A tyrosine in a surface loop of the target, the YHS domain protein from Alphaproteobacteria, offered the starting antibody Fv both an aromatic ring to lean on and a partner for hydrogen bonding. Every structure here was predicted, and every binding outcome was inferred from those predictions, with nothing measured.

Target sequence: MDARRMDMLLTRRVLIASGAAALLARPVMADEPRWYQNRAYAADGADVVAYFGLEPGANGVAGSDKFVTEWNGAKWRFSSAENQAAFEANPQKYAPAFGGYCAWAVSQGYTAHGDKDAWTVHQGRLYPNYNKSVRQRWLGDVPGNVSKGEANWPTVLGG

Starting Fv: VH: EVQLVQSGAEVKKPGESLKISCKGSGYILKGILIGWVRQMPGKGLEWMGIIDLSDGDTRYSPSFQGQVTISADKSITTAYLQWSSLKASDTAMYYCARRRGFPPPLAYDLWGQGTLVTVSS VL: DIVMTQTPLSSPVTLGQPASISCRSSQSLVNKNGNTVLSWLQQRPGQPPRLLIYEADYHHSGVPDRFSGSGAGTDFTLKISRVEAEDVGVYYCMQLLKDPSTFGGGTKVEIK

In silico complex, binder last:
């Protein structure tokens, strides 16, 4: 998996980002990390697998330091060994869109944090938002906001 | 890559005018607000005011209302802080800082290097 | 204006030991959307302020894990779990809930 992490990132990121060129634009100054991380963990420390079994509007499930996987340059934690194993078997399925940054912010051309409790699973992908209020705004046009986000990703990480 | 670059240090006499600048460089996105912060020698930080680069909307701290003018040139992503008549008490370091408008985060996430203004007879 | 009260004023710390800085606001910093609009800034000697923590407990990009923020409402804490030489400087809390934005008086962290 990760011996080709840069290649796989480029391949997946080219599809997401149109963005092999954006990847190499300027490594001189610090871009935002590929994955939003808080308290040392991707996805605001949430168990990203758990979302796919939660009712819409429920708070996310915090992961545990007992179940940690390093993947794609970030640490991911889970609330159970079962969820950890599910992620390890198919991390692309569960990893959040847009690096786990706020999907509304990415649609508007900037990065902001994603809150574990402000989330939507749409067409099999996890979309975090800055907070529940921003989620409501994002929900106003999900196809449009996803499309705008795809056009800005990953270029938006440069600033 | 995104930076705020401020104009250089200034040495002035009381009564002179001054306009200092804060230019965004690199990839600057929509919704940028620029705030100005004063730090008098050996003292803490004081918020002076803020301007929305998109429309020029400007808000001032009451302590600085009428004492300075904050303005912008959107076409070059530059904010300005201006005095019509400097006083010795204006001697300080002046920082510009960026925050985003709506939606959040509400934080000054990027700071200029500072412009030292010295006003002395 | 929202008054921000910071303690201690000075925090001399043995290298490798923890430091803890308190900030208290004169009113709640929670906005109508539920955001706690409280930031922590670091100012190293001779340098501009730098954002460390926003919304009480979120790390700004590139901030080391030894920094942590906590608190809610009116009472906030910045902790440095193991102070390093580069952590010397003045730390400020700042509210962005209401104009004028206001800062705490600063806490000087230094190695003793």

Numbering runs sequentially along each chain; antibody residues are marked heavy or light, and unmarked residues belong to the target. That tyrosine, Y110, met heavy R100, heavy P103 and heavy P104 of CDR-H3, while the light chain reached E32, R39, H113, Y130 and N131. Each step altered the incumbent, the best design up to that point.

## Step 1: Hydroxyl and amine

Once heavy F102Y + light Y58K was made, the predicted interaction was undermined. Heavy F102 in CDR-H3 had rested against R137, and light Y58 in CDR-L2 against H113. The variant could not be placed reliably, leaving neither swap individually to blame.

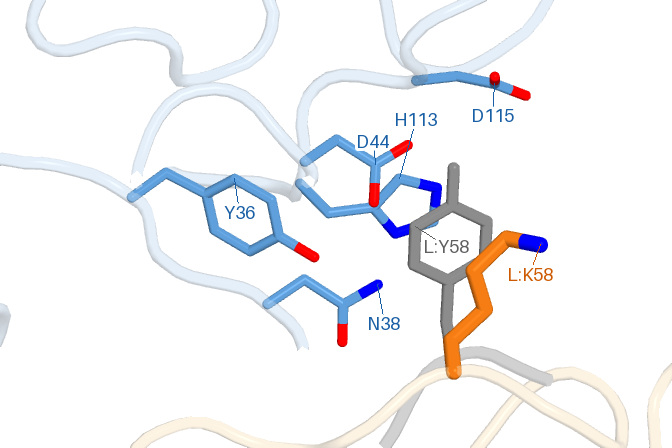
Light Y58K is shown near target N38 and H113, with the old side chain gray, the new one orange and target residues blue. Each close-up shows one of several predicted models, with close polar atoms joined by dashes; only those that persist from model to model count as bonds in the text.

## Step 2: Within CDR-H3

Following heavy R100K + heavy P105L, the Fv was expected to bind more weakly. The arginine had lain against Y110 and the proline against A112. No dependable pose emerged; losing the flat guanidinium group or the proline's backbone restraint may have unsettled the loop.

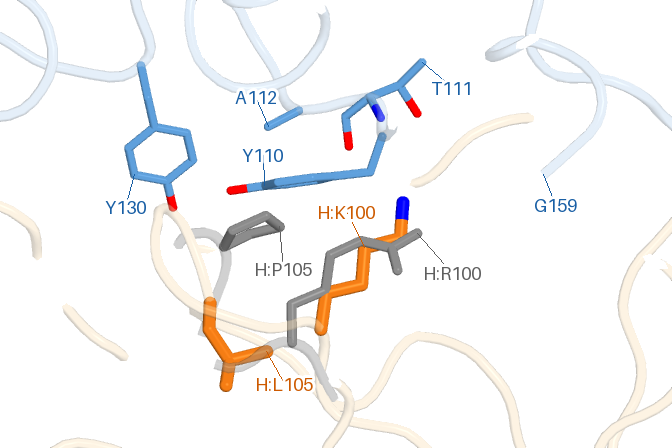
Heavy R100K + heavy P105L is laid onto the earlier pose beside target Y110 and A112.

## Step 3: Within CDR-L2

The computed verdict on light E55W + light Y58N was that binding worsened. The glutamate had touched Y130 and hydrogen-bonded to it, an acceptor role tryptophan cannot fill, while asparagine removed the ring beside H113. The variant's placement was uncertain.

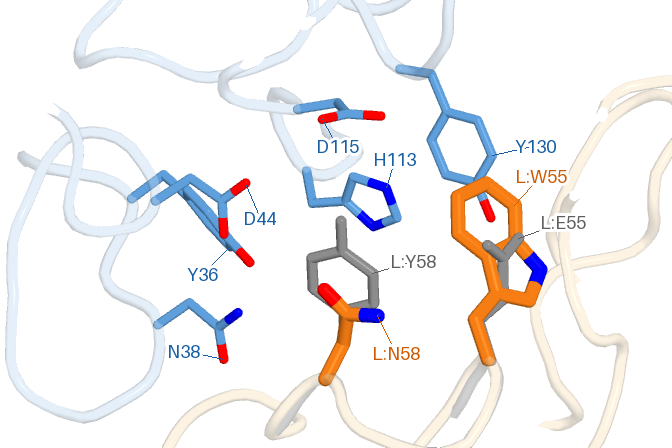
Light E55W + light Y58N is laid onto the earlier pose near target H113 and Y130.

## Step 4: One ring for another

In the mutant light Y58H, predicted binding was diminished, and no trustworthy pose remained. This lone swap suggested that aromaticity was not enough beside H113, where the smaller, more polar imidazole apparently could not replace tyrosine.

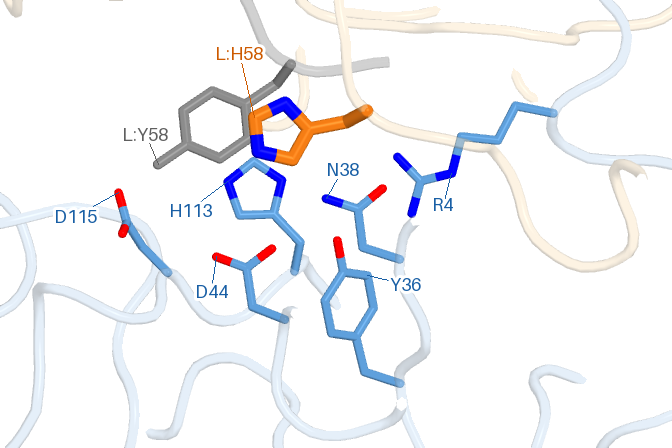
Light Y58H is shown with target Y36, N38 and H113.

## Step 5: Amide to acid

With light N33D in place, the modelled interaction was strengthened, and the variant became the incumbent. The CDR-L1 asparagine had grazed S133; in a shifted pose, aspartate brushed both N131 and S133. A carboxylate may suit this polar edge, but such faint contacts hardly explained the gain.

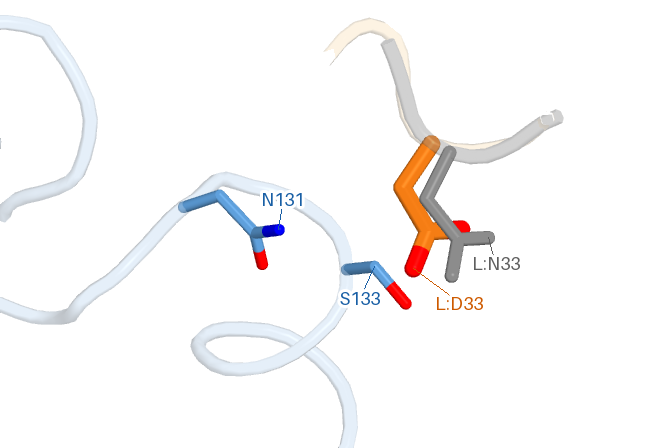
Light N33D is shown by target N131 and S133, with the old binder laid onto the new pose.

## Step 6: Moving a charge

After heavy F102D + heavy D109Q, the Fv was predicted to bind more strongly, and both swaps were kept. Where phenylalanine had rested on R137, aspartate formed a salt bridge, a plausible contribution. Heavy Q109, also in CDR-H3, gave up a marginal touch on M29. As the pose moved, heavy P104 gained a backbone hydrogen bond to Y110, and heavy E1 escaped the like charge of D31, although heavy V2 lost its hold on M29 and G159.

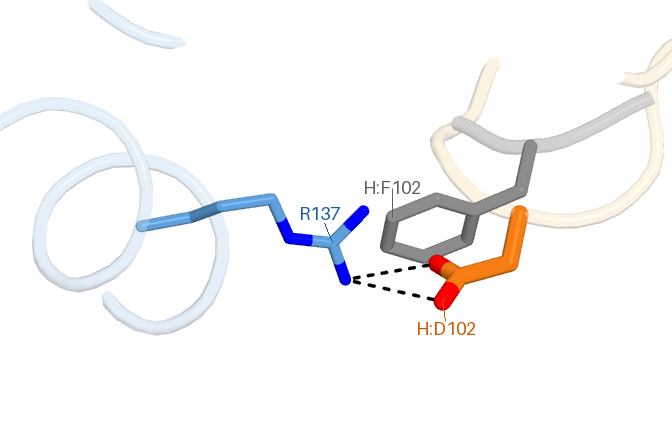
Heavy F102D is shown beside target R137.

## Step 7: Lysine out, lysine in

For heavy K30Q + heavy R100K, the verdict was poorer predicted binding. The CDR-H1 glutamine skimmed Q108 and G109, where the original lysine had no stable partner. Heavy K100 stayed against Y110, adding a salt bridge to E32 and hydrogen bonding to T111. Yet the shifted pose lost the R137 salt bridge and the backbone bond from heavy P104 to Y110, which may have outweighed those additions.

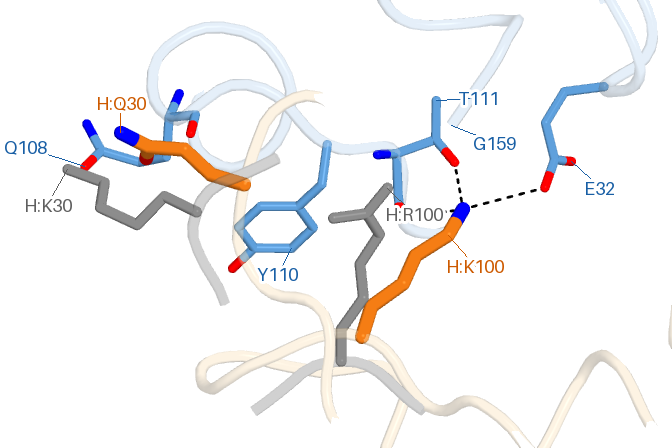
Heavy K30Q + heavy R100K is shown near target E32, Q108, Y110 and T111, with the old binder laid onto the new pose.

## Step 8: Along the proline run

The mutant heavy P103I + heavy L106Q showed reduced binding in the prediction. Isoleucine kept the proline's contact with Y110 but not with W104, and glutamine, like leucine, scarcely reached Y130. The R137 salt bridge also disappeared, perhaps because the proline had helped orient neighbouring heavy D102.

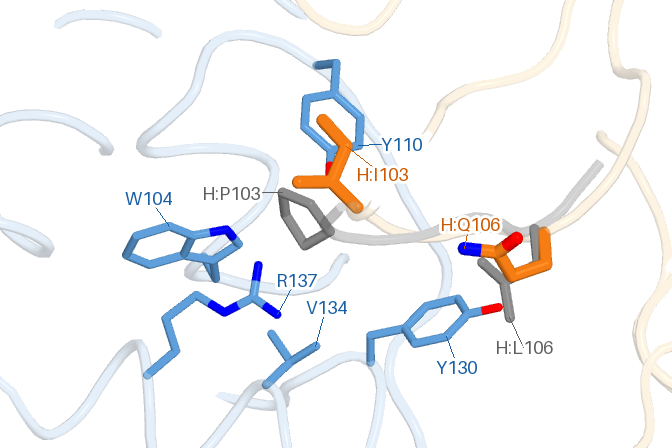
Heavy P103I + heavy L106Q is shown among target W104, Y110, Y130 and R137.

## Step 9: Loop and framework

Once heavy P104V + light Y54R was introduced, the computed interaction was severely undermined. The proline had fitted against Y130 and V134, its backbone bonded to Y110; the framework tyrosine had both pressed on H113 and hydrogen-bonded to it. Branching in the loop or a charge beside the histidine could have been disruptive, but no reliable pose was available to tell.

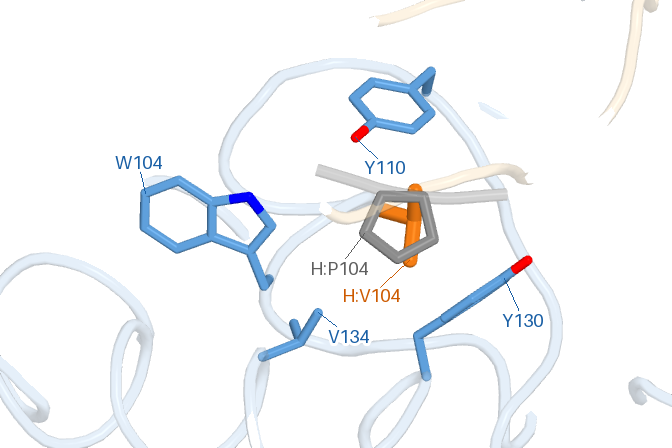
Heavy P104V is shown among target W104, Y110, Y130 and V134.

## Step 10: One larger, one smaller

Following heavy D102W + light Y58T, the Fv was expected to bind far more weakly. Tryptophan exchanged the R137 salt bridge for packing against V134 and R137, while threonine still met H113 in the shifted pose. Contact alone apparently could not make up for the lost charge, the lost tyrosine ring, or both.

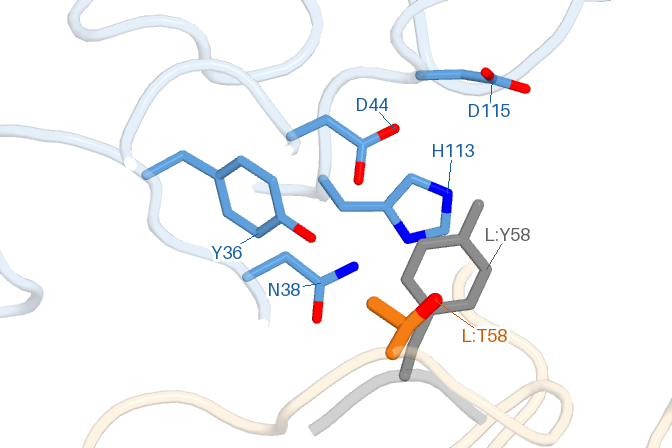
Light Y58T is shown near target N38 and H113.

## Step 11: Proline and leucine

The computed verdict on heavy A107P + light V37L was improved binding, and the pair entered the incumbent. Neither position, in CDR-H3 and CDR-L1 respectively, held a steady target contact before or after, so the effect was probably indirect, perhaps through loop shape. In the new pose heavy P103 traded packing on W104 for a backbone hydrogen bond to it and reached R137. The gain came despite loss of the R137 salt bridge and the bond from heavy P104 to Y110.

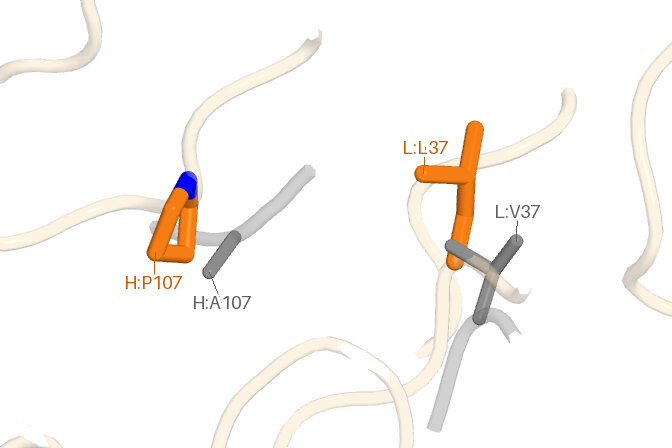
Heavy A107P + light V37L is shown with no target residue near enough to draw.

## Step 12: Serine and tryptophan

In the mutant heavy Y27S + light E55W, predicted binding was greatly diminished. The CDR-H1 tyrosine had only skirted N152 and G159, whereas the glutamate had hydrogen-bonded to Y130. That made tryptophan the likelier culprit, though it was never tried alone and the pose was unresolved.

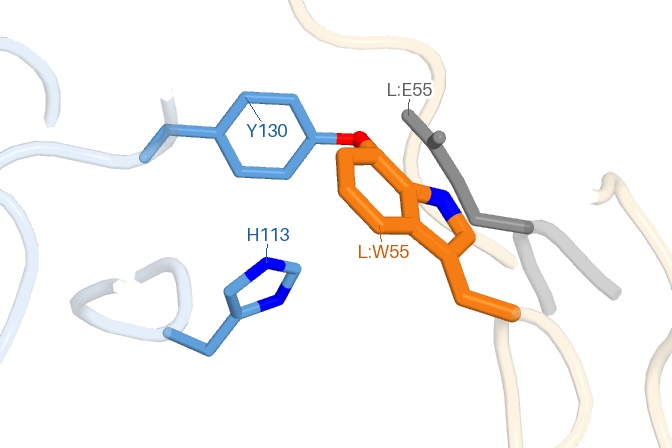
Light E55W is shown with target H113 and Y130.

## Step 13: Asparagine and valine

With heavy Y27N + light E55V made, the modelled interaction was weakened. As the pose shifted, asparagine engaged more closely than tyrosine had, meeting T155 and G158 and bonding backbone to backbone with the latter. Valine, however, only grazed H113 and Y130, and the missing glutamate hydrogen bond plausibly cost more than CDR-H1 gained.

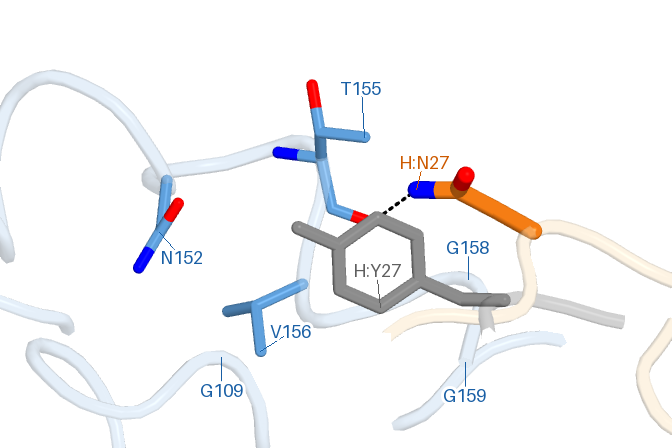
Heavy Y27N is shown near target T155, G158 and G159.

## Step 14: Glutamine and alanine

After heavy K30Q + heavy P104A, the Fv was predicted to bind more tightly, and both swaps were carried forward. Heavy position 30 had no lasting target contact in either form. Alanine kept Y130, exchanged V134 for W104 and restored the backbone bond to Y110. In the adjusted pose, heavy P103 again lay against W104, and heavy P105 and light N35 against Y130. A small side chain may have let the loop settle among these rings, although alanine was not tested alone.

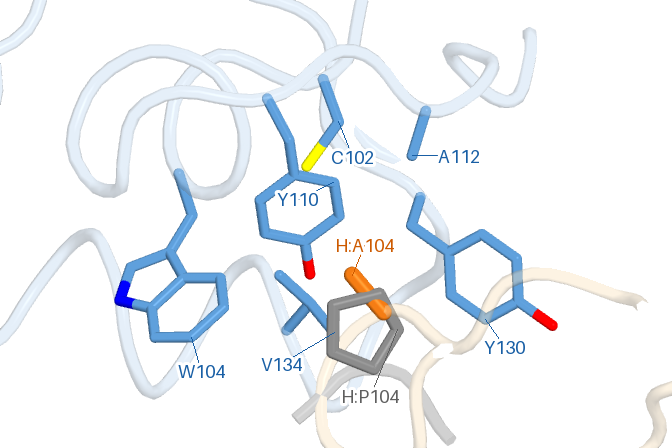
Heavy P104A is shown among target W104, Y110, Y130 and V134.

## Step 15: CDR-H3 and CDR-L1

For heavy L106Q + light D33P, the verdict was worse computed binding. Leucine had covered Y110 and A112, a surface presumably less suited to polar glutamine, which merely brushed Y130. The light-chain proline kept a faint touch on S133 but none on N131. Heavy D102 gained hydrogen bonds to W104 and Y110 as the pose changed, but heavy P103 lost its packing and its bond to Y110.

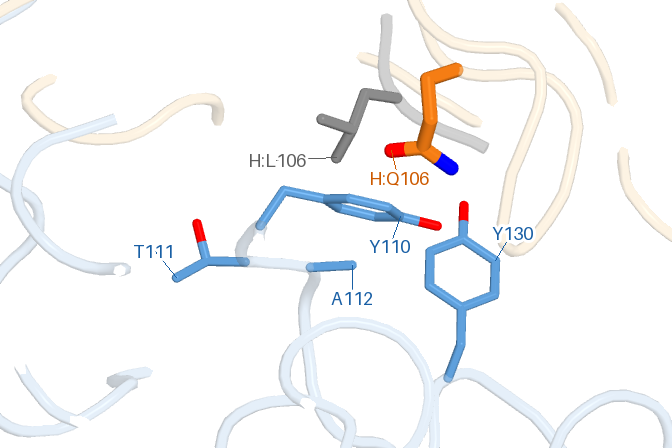
Heavy L106Q is shown beside target Y110, A112 and Y130.

## Step 16: Adjacent positions

The mutant heavy P103I + heavy A104N had lower predicted affinity. Isoleucine spread across W104, Y110, Y130 and V134, but lacked the proline's R137 contact and backbone bond to Y110. Asparagine retained none of alanine's contacts. The larger pair seemed to reseat the loop, sacrificing backbone hydrogen bonds at both positions.

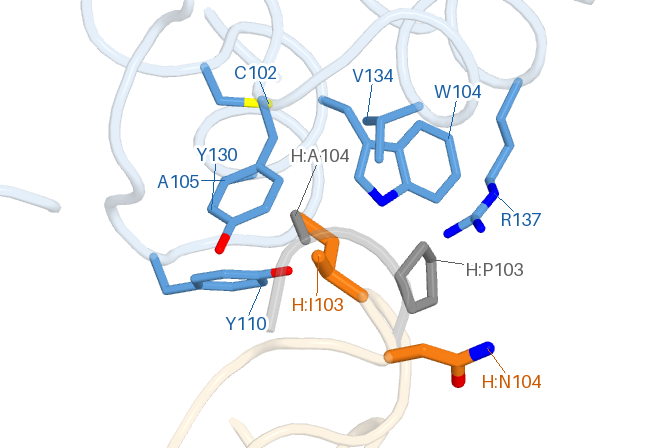
Heavy P103I + heavy A104N is shown among target W104, Y110, Y130, V134 and R137.

## Step 17: Two hydrophobic swaps

Once heavy P103F + light D57L was made, the predicted interaction was sharply undermined. Phenylalanine still met W104 and R137, but both it and heavy A104 lacked the earlier backbone bonds to Y110. In CDR-L2, leucine abandoned the aspartate's salt bridge and packing with R39. Either loss could have contributed.

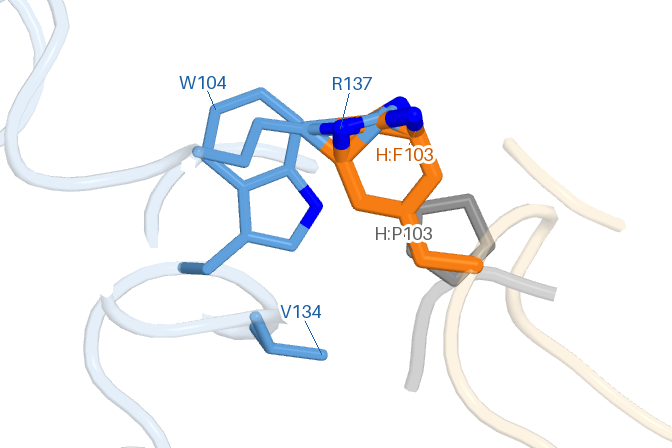
Heavy P103F is shown with target W104, V134 and R137.

## The resulting design

The best design was the incumbent from step 14, predicted to bind far better than the start and with a confidently modelled interface. It carried heavy K30Q + F102D + P104A + A107P + D109Q and light N33D + V37L.

Final Fv: VH: EVQLVQSGAEVKKPGESLKISCKGSGYILQGILIGWVRQMPGKGLEWMGIIDLSDGDTRYSPSFQGQVTISADKSITTAYLQWSSLKASDTAMYYCARRRGDPAPLPYQLWGQGTLVTVSS VL: DIVMTQTPLSSPVTLGQPASISCRSSQSLVNKDGNTLLSWLQQRPGQPPRLLIYEADYHHSGVPDRFSGSGAGTDFTLKISRVEAEDVGVYYCMQLLKDPSTFGGGTKVEIK

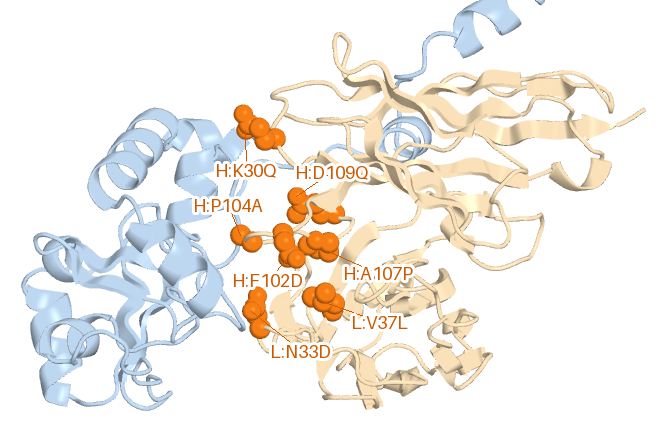
The whole final complex is shown with the target pale blue, the binder pale orange and side chains that differ from the start as orange spheres.

The predictions favored a compact CDR-H3 against the aromatic W104, Y110 and Y130: proline at heavy 103 and alanine at heavy 104, both bonding through the backbone to Y110, flanked by heavy R100, heavy P105 and a nonpolar heavy L106. Aspartate was the best-faring choice at heavy 102, although its salt bridge did not persist, and heavy P107 with light L37 seemed to help indirectly.

On the light chain, they favored tyrosines at 54 and 58 against H113, a hydrogen-bonding glutamate at 55 for Y130, an acid at 57 for R39, and aspartate at 33 on the polar rim. Of these, only light 33 and light 58 were probed by single swaps.

They disfavored designs that put larger side chains at heavy 103 to 105, lysine at heavy 100 or glutamine at heavy 106, or that removed those light-chain tyrosines and acids, even when new contacts appeared elsewhere.